# A nanobody interface with a DUF2218 protein

The target was a DUF2218 domain-containing protein from Hyphomicrobiales, possibly one domain of it: MPVSEARIQSEYAQRYVGQLCKHFQHKLPVEYRAGTPTATGHITFEFGSCDLVGEDEILTMRAVAETEDDLRRLEDVLARHLERFAFRDNPPIVWADAA

The starting binder was a nanobody (VHH): DVQLVESGGGLVQAGGSLRLSCAASGFTLSDVAMYWGRQAPGKGREWVSGIVRDSNQAAYASSVKGRFTISRDNAKNTLYLQMNNLKPEDTALYYCVKGSSGNYISLRGFGPDDYWGQGTQVTVSS

Computed backbone of the complex, before any changes:
């Protein structure tokens, strides 16, 4: 299955995991574990899923889908929602092959 | 209301240079991620380069890295692609592409909601 990963430098990494998870939890299956030093999330979309980890001022989003087209749509959905929450530091988001 | 108009293509000898321009209207170019794509005869669309808003962060396909430079002029709302040391395999219709979201790029390719211009032809003779 195609996989994409974004690693984002932000002092708000744990907060962003929570904001993304809380945004989707009323519409989609979400697993969210708040915490310091590590916050984690898993969001299940109809067309794919995303693991989120906020730790050491790095937000990692790992998206998985069955097709490249679905993966691109998932990348877009996640990045657009993060952009709305990330107005304070506006970190650049770069999606790439998973390491 | 969104428009992307590419120009600057043409016929050039291998080893030569071209500068492509993309005049944008209907949106502020610096508010979004912008890309260049290309399509060679009989092939699919290829992601070439992208630039993230509000930074000098740019990414390039391995086939063009070191030879091509993406840039923008916010005052003119115009995106550029400087192409140096051109090779016959660079022959393609080159497209300016508007990303659907502002502050991200994908090194994995284009999205289904990206907006494409009409393209400008680049032909590199050997």
């Amino acid at each position: 299955m195609p996989v994409s990963e974004a690693r984002i430098q932000s002092e708000y990494a744990q907060r962003y995991v929570g904001q993304l998870c809380k945004h989707f939890q009323h519409k989609l299956p979400v697993e969210y574990r708040a915490g310091t030093p590590t916050a984690t999330g898993h969001i299940t979309f109809e067309f794919g899923s995303c693991d989120l980890v906020g730790e050491d001022e790095i937000l990692t989003m790992r998206a998985v889908a069955e097709t490249e087209d679905d993966l691109r749509r998932l990348e877009d959905v996640l990045a657009r929602h993060l952009e709305r929450f990330a107005f304070r530091d506006n970190p650049p988001i770069v999606w790439a092959d998973a390491a | 209301d969104v428009q992307l108009v590419e120009s600057g293509g043409g016929l050039v000898q291998a080893g030569g240079s071209l500068r492509l321009s993309c005049a944008a209207s209907g949106f502020t170019l610096s508010d979004v991620a912008m890309y260049w794509g290309r399509q060679a005869p009989g092939k699919g669309r290829e992601w070439v380069s992208g630039i993230v808003r509000d930074s000098n962060q740019a990414a390039y396909a391995s086939s063009v890295k070191g030879r091509f430079t993406i840039s923008r002029d916010n005052a003119k709302n115009t995106l550029y692609l400087q192409m140096n040391n051109l090779k016959p395999e660079d022959t393609a219709l080159y497209y300016c592409v508007k990303g659907s979201s502002g502050n991200y790029i994908s090194l994995r390719g284009f999205g289904p909601d990206d907006y494409w211009g009409q393209g400008t032809q680049v032909t590199v003779s050997s």

The site comprised a charged helical face of the target, running from E68 to E83, and a neighbouring strand, I93 to A96. The binder's CDR3 paired with that strand through its backbone and folded back against the helix, while CDR2 touched the periphery. Residues are numbered sequentially along each chain, not by an antibody scheme. All structures and effects on binding described here were predicted by computation rather than measured. Each trial modified the current lead, initially the starting design, and was compared with it.

## The paired strand and its flanks

The first trial made the changes N103V/G109R. The binder's N103 had hydrogen-bonded to target E83, N90, P91 and I93, and the backbone of G109 to target R72. The pair was predicted to diminish binding. The pose shifted, leaving V103 merely packed against E83 and R109 against R72. Valine's lack of a polar side chain and the meeting of two positive charges could each have contributed.

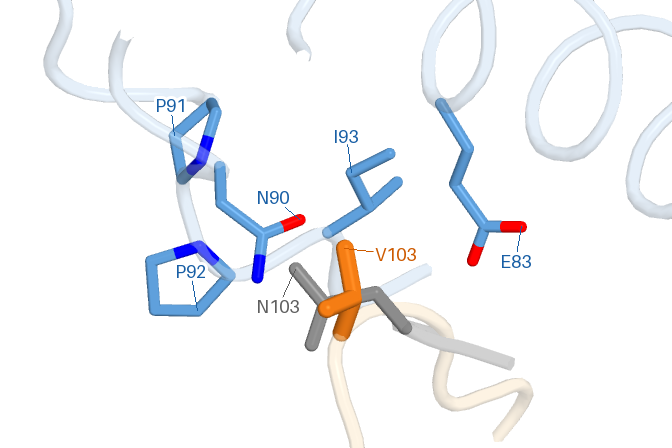
N103V beside target E83, N90, P91 and I93, with the old side chain gray, the new one orange and target residues blue. In every panel, a dashed line is a polar contact in that particular model; the description keeps to bonds found in a majority of the models.

D54K/L107F came next. Binder D54 had only grazed target N90, whereas L107 had rested on V94 and A96 and made backbone hydrogen bonds with W95. Predicted binding fell sharply, and no reliable pose emerged. The aromatic ring may have fitted poorly on the strand, but its effect could not be separated from the charge reversal at 54.

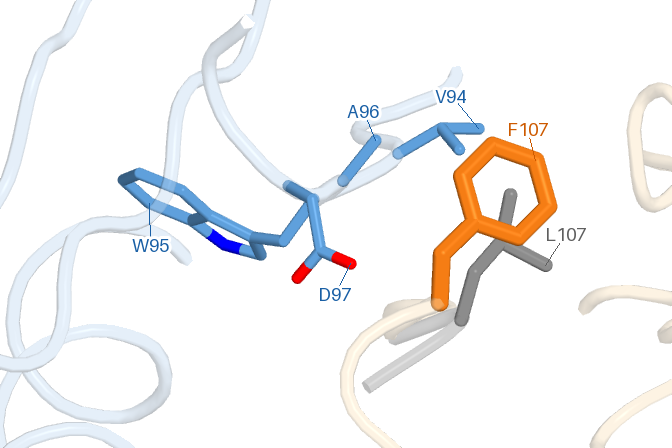
L107F beside target V94, W95 and A96.

Y104S replaced a binder tyrosine that had hydrogen-bonded to target D76 and packed against D76, A79, I93 and W95. This change was predicted to boost binding, and it entered the current lead. The serine kept contact with I93 and hydrogen-bonded to W95, while binder Y35 and S106 made new contacts with target R72, and V52 with P92. A smaller residue between helix and strand probably let the nanobody settle more comfortably.

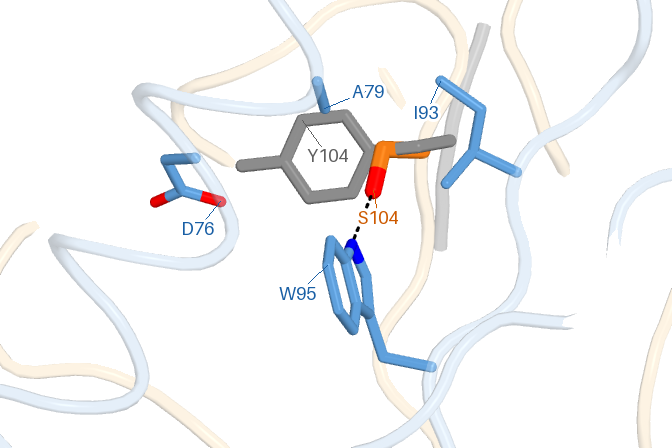
Y104S among target D76, A79, I93 and W95.

## The helix around R72

The fourth trial, G111S, altered a binder glycine that had scarcely reached target R72. Diminished binding was predicted. The serine only brushed R72 and D76, and binder Y35 lost its hydrogen bond to R72. In this setting, the added side chain apparently offered little in return.

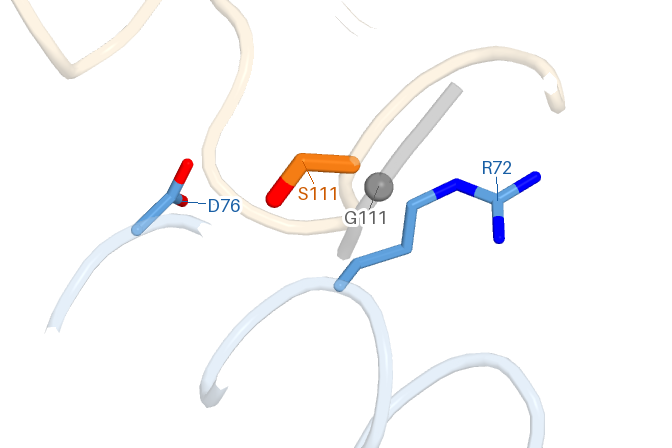
G111S near target R72 and D76.

R108S/G111Y/P112K changed the same stretch more extensively. Binder R108 had formed salt bridges with target E68 and D97 and contacted V3, S4 and A96. G111 had grazed R72, and P112 had lain against D69, R72 and R73. Together the changes were predicted to diminish binding greatly. S108 reached only D97 and K112 found no stable partner, although Y111 packed along the helix and hydrogen-bonded to E75. Losing the arginine's charge pairing and the proline's packing plausibly outweighed that gain.

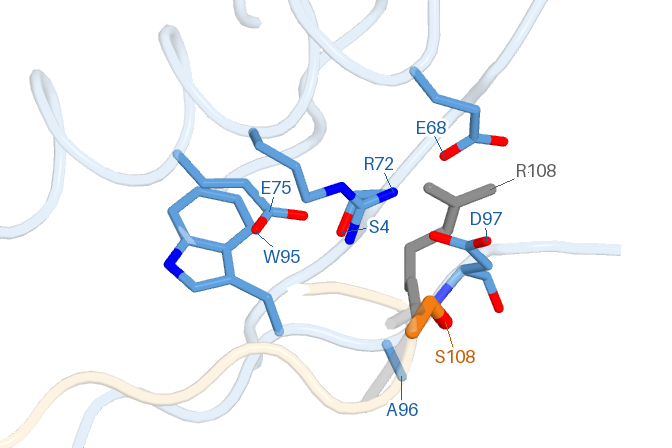
R108S with target S4, E68, A96 and D97.

In G102S/G111D, both binder glycines had been marginal contacts, with target E83 and R72 respectively. The prediction was a steep drop in binding. S102 remained marginal, and D111 formed a salt bridge with R72, but binder P112 came away from R72 and R73. The new charge pair may have come at the expense of the loop's fit.

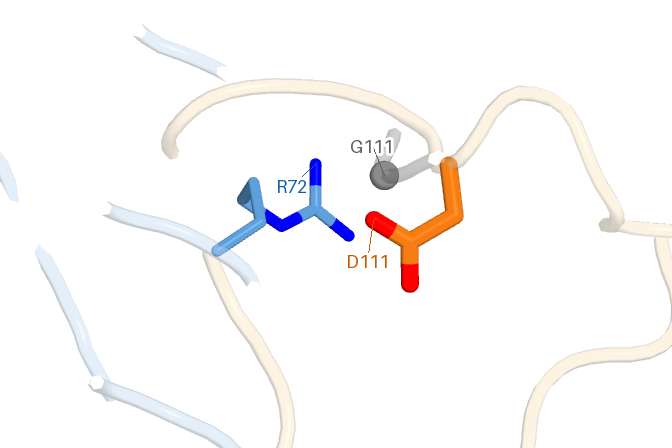
G111D beside target R72.

S106Y enlarged a binder serine that had packed against target R72 and hydrogen-bonded to E75. It was predicted to diminish binding severely. The tyrosine touched R72, E75 and W95 and hydrogen-bonded to D76, but binder S100 lost its own bond to D76, and Y35 and V52 lost their target contacts. The ring probably displaced its neighbours.

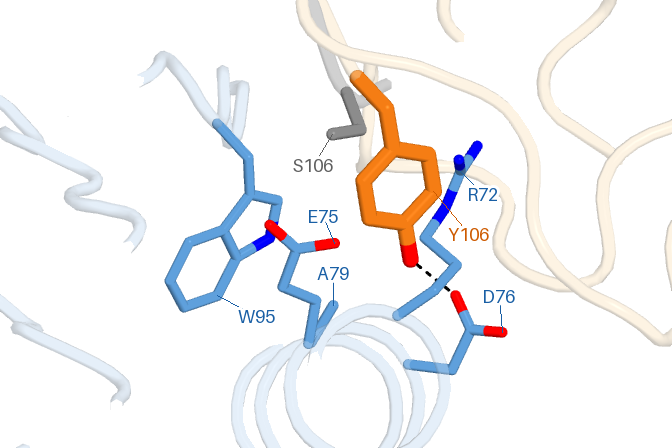
S106Y among target R72, E75, D76 and W95.

D54S/S106A revisited that serine, with its contacts to target R72 and E75, along with binder D54 at the fringe of target N90. Modelled binding was much weaker, with no dependable pose. Alanine cannot supply the hydrogen bond to E75, which offered one explanation, although the change at 54 could also have been responsible.

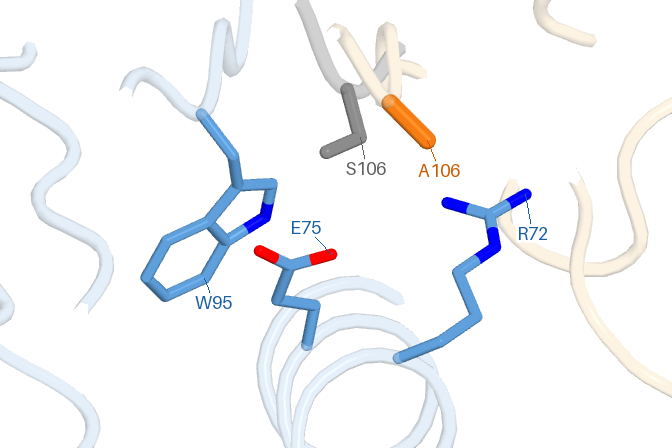
S106A near target R72, E75 and W95.

## CDR2 and the helix around D76 and E83

The ninth trial combined Q57V/S101T/G111S. Binder Q57 had packed against target P92 and S101 against D76, while G111 had barely met R72. The combination was predicted to boost binding and became the current lead. V57 and T101 kept the same partners, and S111 now packed against R72. Binder N103 also reached P92, and R108 gained contact with L71 and a salt bridge to E75. Because G111S alone had been unfavourable, either its companions supplied the benefit or the serine depended on them.

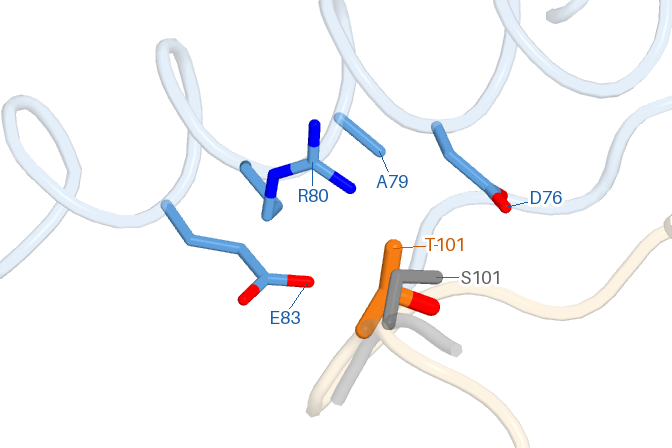
S101T near target D76, A79, R80 and E83.

S100D placed an acid where the binder's serine had hydrogen-bonded to target D76. Predicted binding was essentially unchanged, and the change was not kept. D100 sat close to the like charge of D76, and binder R53 lost its hydrogen bond to target N90. The contacts did not explain why this was tolerated.

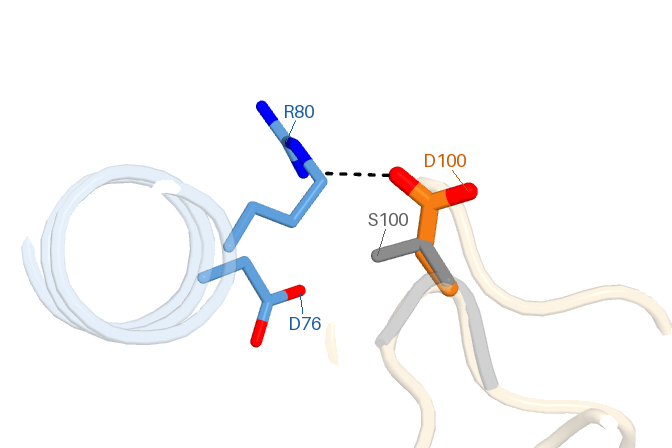
S100D near target D76 and R80.

G102N/N103Y followed. Both binder residues had bonded to target E83 through their backbones, and N103 had also engaged N90 through I93. These changes were predicted to diminish binding. N102 added packing on E83, and Y103 kept the backbone bonds while lying against N90, P91 and I93, but binder R53 lost its bond to N90. The contacts gave no clear cause, though the added bulk may have strained the turn.

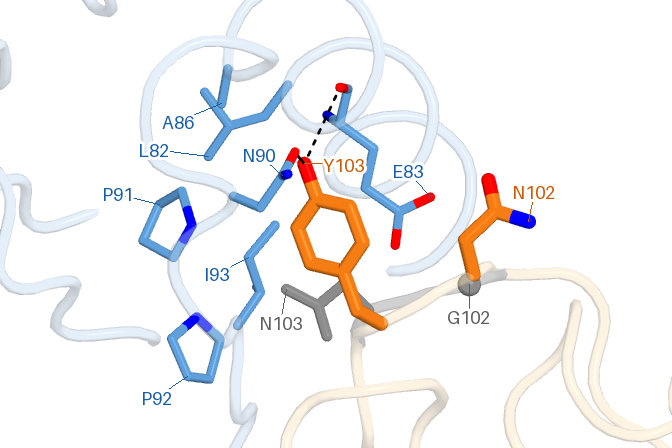
N103Y and G102N near target E83, N90, P91 and I93.

## Along the strand and its preceding turn

L107W changed only the binder leucine that lay on target V94 and A96 and paired with W95. A large loss of binding was predicted, and no credible pose was found. Taken with the earlier phenylalanine variant, this suggested that the position suited an aliphatic side chain better than a bulky ring.

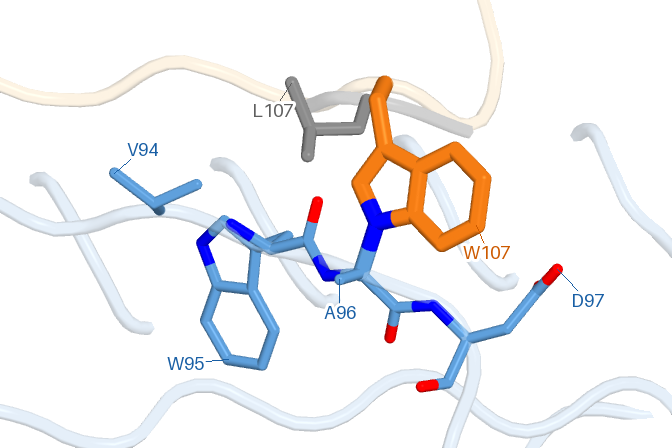
L107W beside target V94, W95 and A96.

R53S/T101S/S104Y altered CDR2 and restored two original residues. Binder R53 had hydrogen-bonded to target N90, T101 had packed against D76, and S104 had contacted I93 and W95. The set was predicted to diminish binding substantially. S53 had no steady partner, and S101 only skimmed R80 and E83. Y104 regained D76 and A79, but binder G102 lost its bond to E83 and R108 its salt bridge to E75. This agreed with a preference for serine at 104, without isolating it.

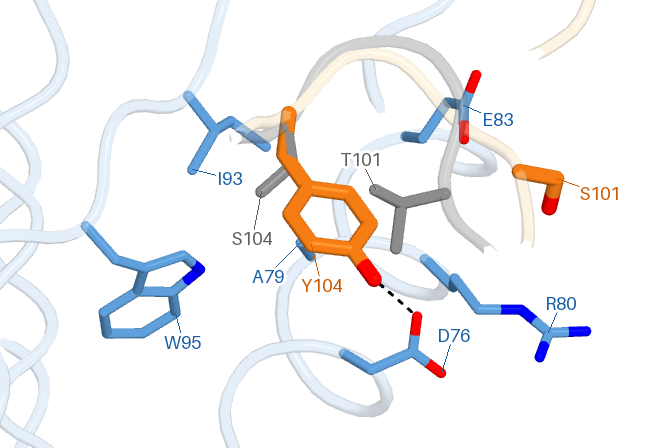
S104Y and T101S among target D76, A79, E83 and I93.

G102A added a methyl group to the binder residue whose backbone had bonded to target E83. It made no appreciable difference to predicted binding and was not adopted. The backbone bond survived, although binder N103 lost hydrogen bonds to target N90 and P91. A small side chain seemed acceptable here.

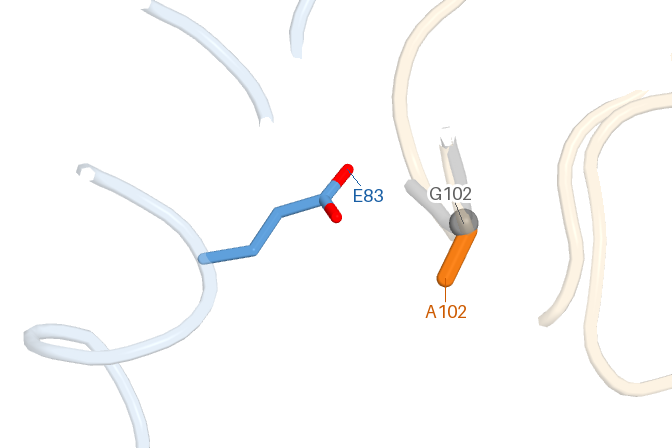
G102A beside target E83.

## The charged helical face

S55G/S100T paired a change at binder S55, which had no lasting target contact, with one at S100, which had hydrogen-bonded to target D76. A boost in binding was predicted, and both changes joined the current lead. T100 bonded to both D76 and R80, while G55 remained out of contact and binder R53 lost its bond to N90. Threonine's branched side chain may have positioned the hydroxyl well, although an indirect contribution from glycine could not be excluded.

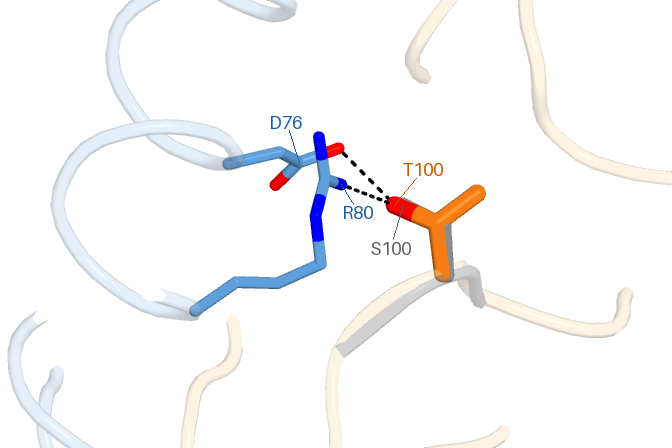
S100T with target D76 and R80.

S111T added a methyl group to the binder serine packed against target R72. It was predicted to diminish binding markedly and was discarded. T111 still touched R72, but binder D114 lost its salt bridge to R72, P112 its contact with R73, and T100 its bond to R80. Branching at this position probably disturbed the surrounding loop.

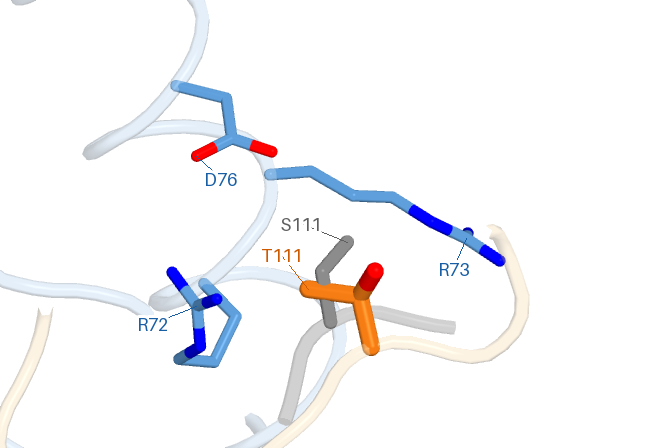
S111T near target R72, R73 and D76.

## The resulting interface

The best design carried S55G/Q57V/S100T/S101T/Y104S/G111S and was predicted to bind far better than the start, with a confidently modelled interface. Its sequence was: DVQLVESGGGLVQAGGSLRLSCAASGFTLSDVAMYWGRQAPGKGREWVSGIVRDGNVAAYASSVKGRFTISRDNAKNTLYLQMNNLKPEDTALYYCVKGTTGNSISLRGFSPDDYWGQGTQVTVSS

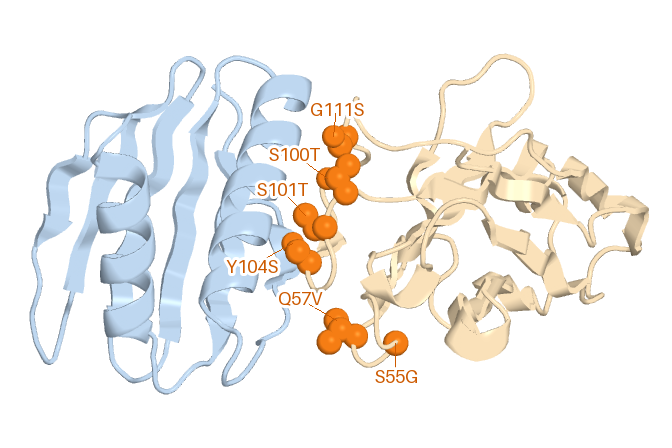
The final complex, with the target pale blue, the binder pale orange and side chains that differ from the start shown as orange spheres.

The predictions favoured a CDR3 whose backbone at N103, I105 and L107 paired with target I93 and W95, with leucine at 107 covering V94 and A96. Between strand and helix, they favoured small hydroxyl-bearing residues: binder S104 for target W95, and S106 for E75. The best design also placed threonines at 100 and 101 against target D76, with T100 reaching R80, and V57 against P92, though these changes were never tested alone.

Charge was matched on both sides. Binder R108 met target E68, E75 and D97, while binder D113 and D114 met R73 and R72, with P112 packed alongside. The predictions favoured keeping this arrangement, together with asparagine at 103 and small residues at 102 and 111. They argued against aromatic rings at 104, 106 and 107, against threonine at 111, and against gaining a local contact at the cost of neighbouring ones.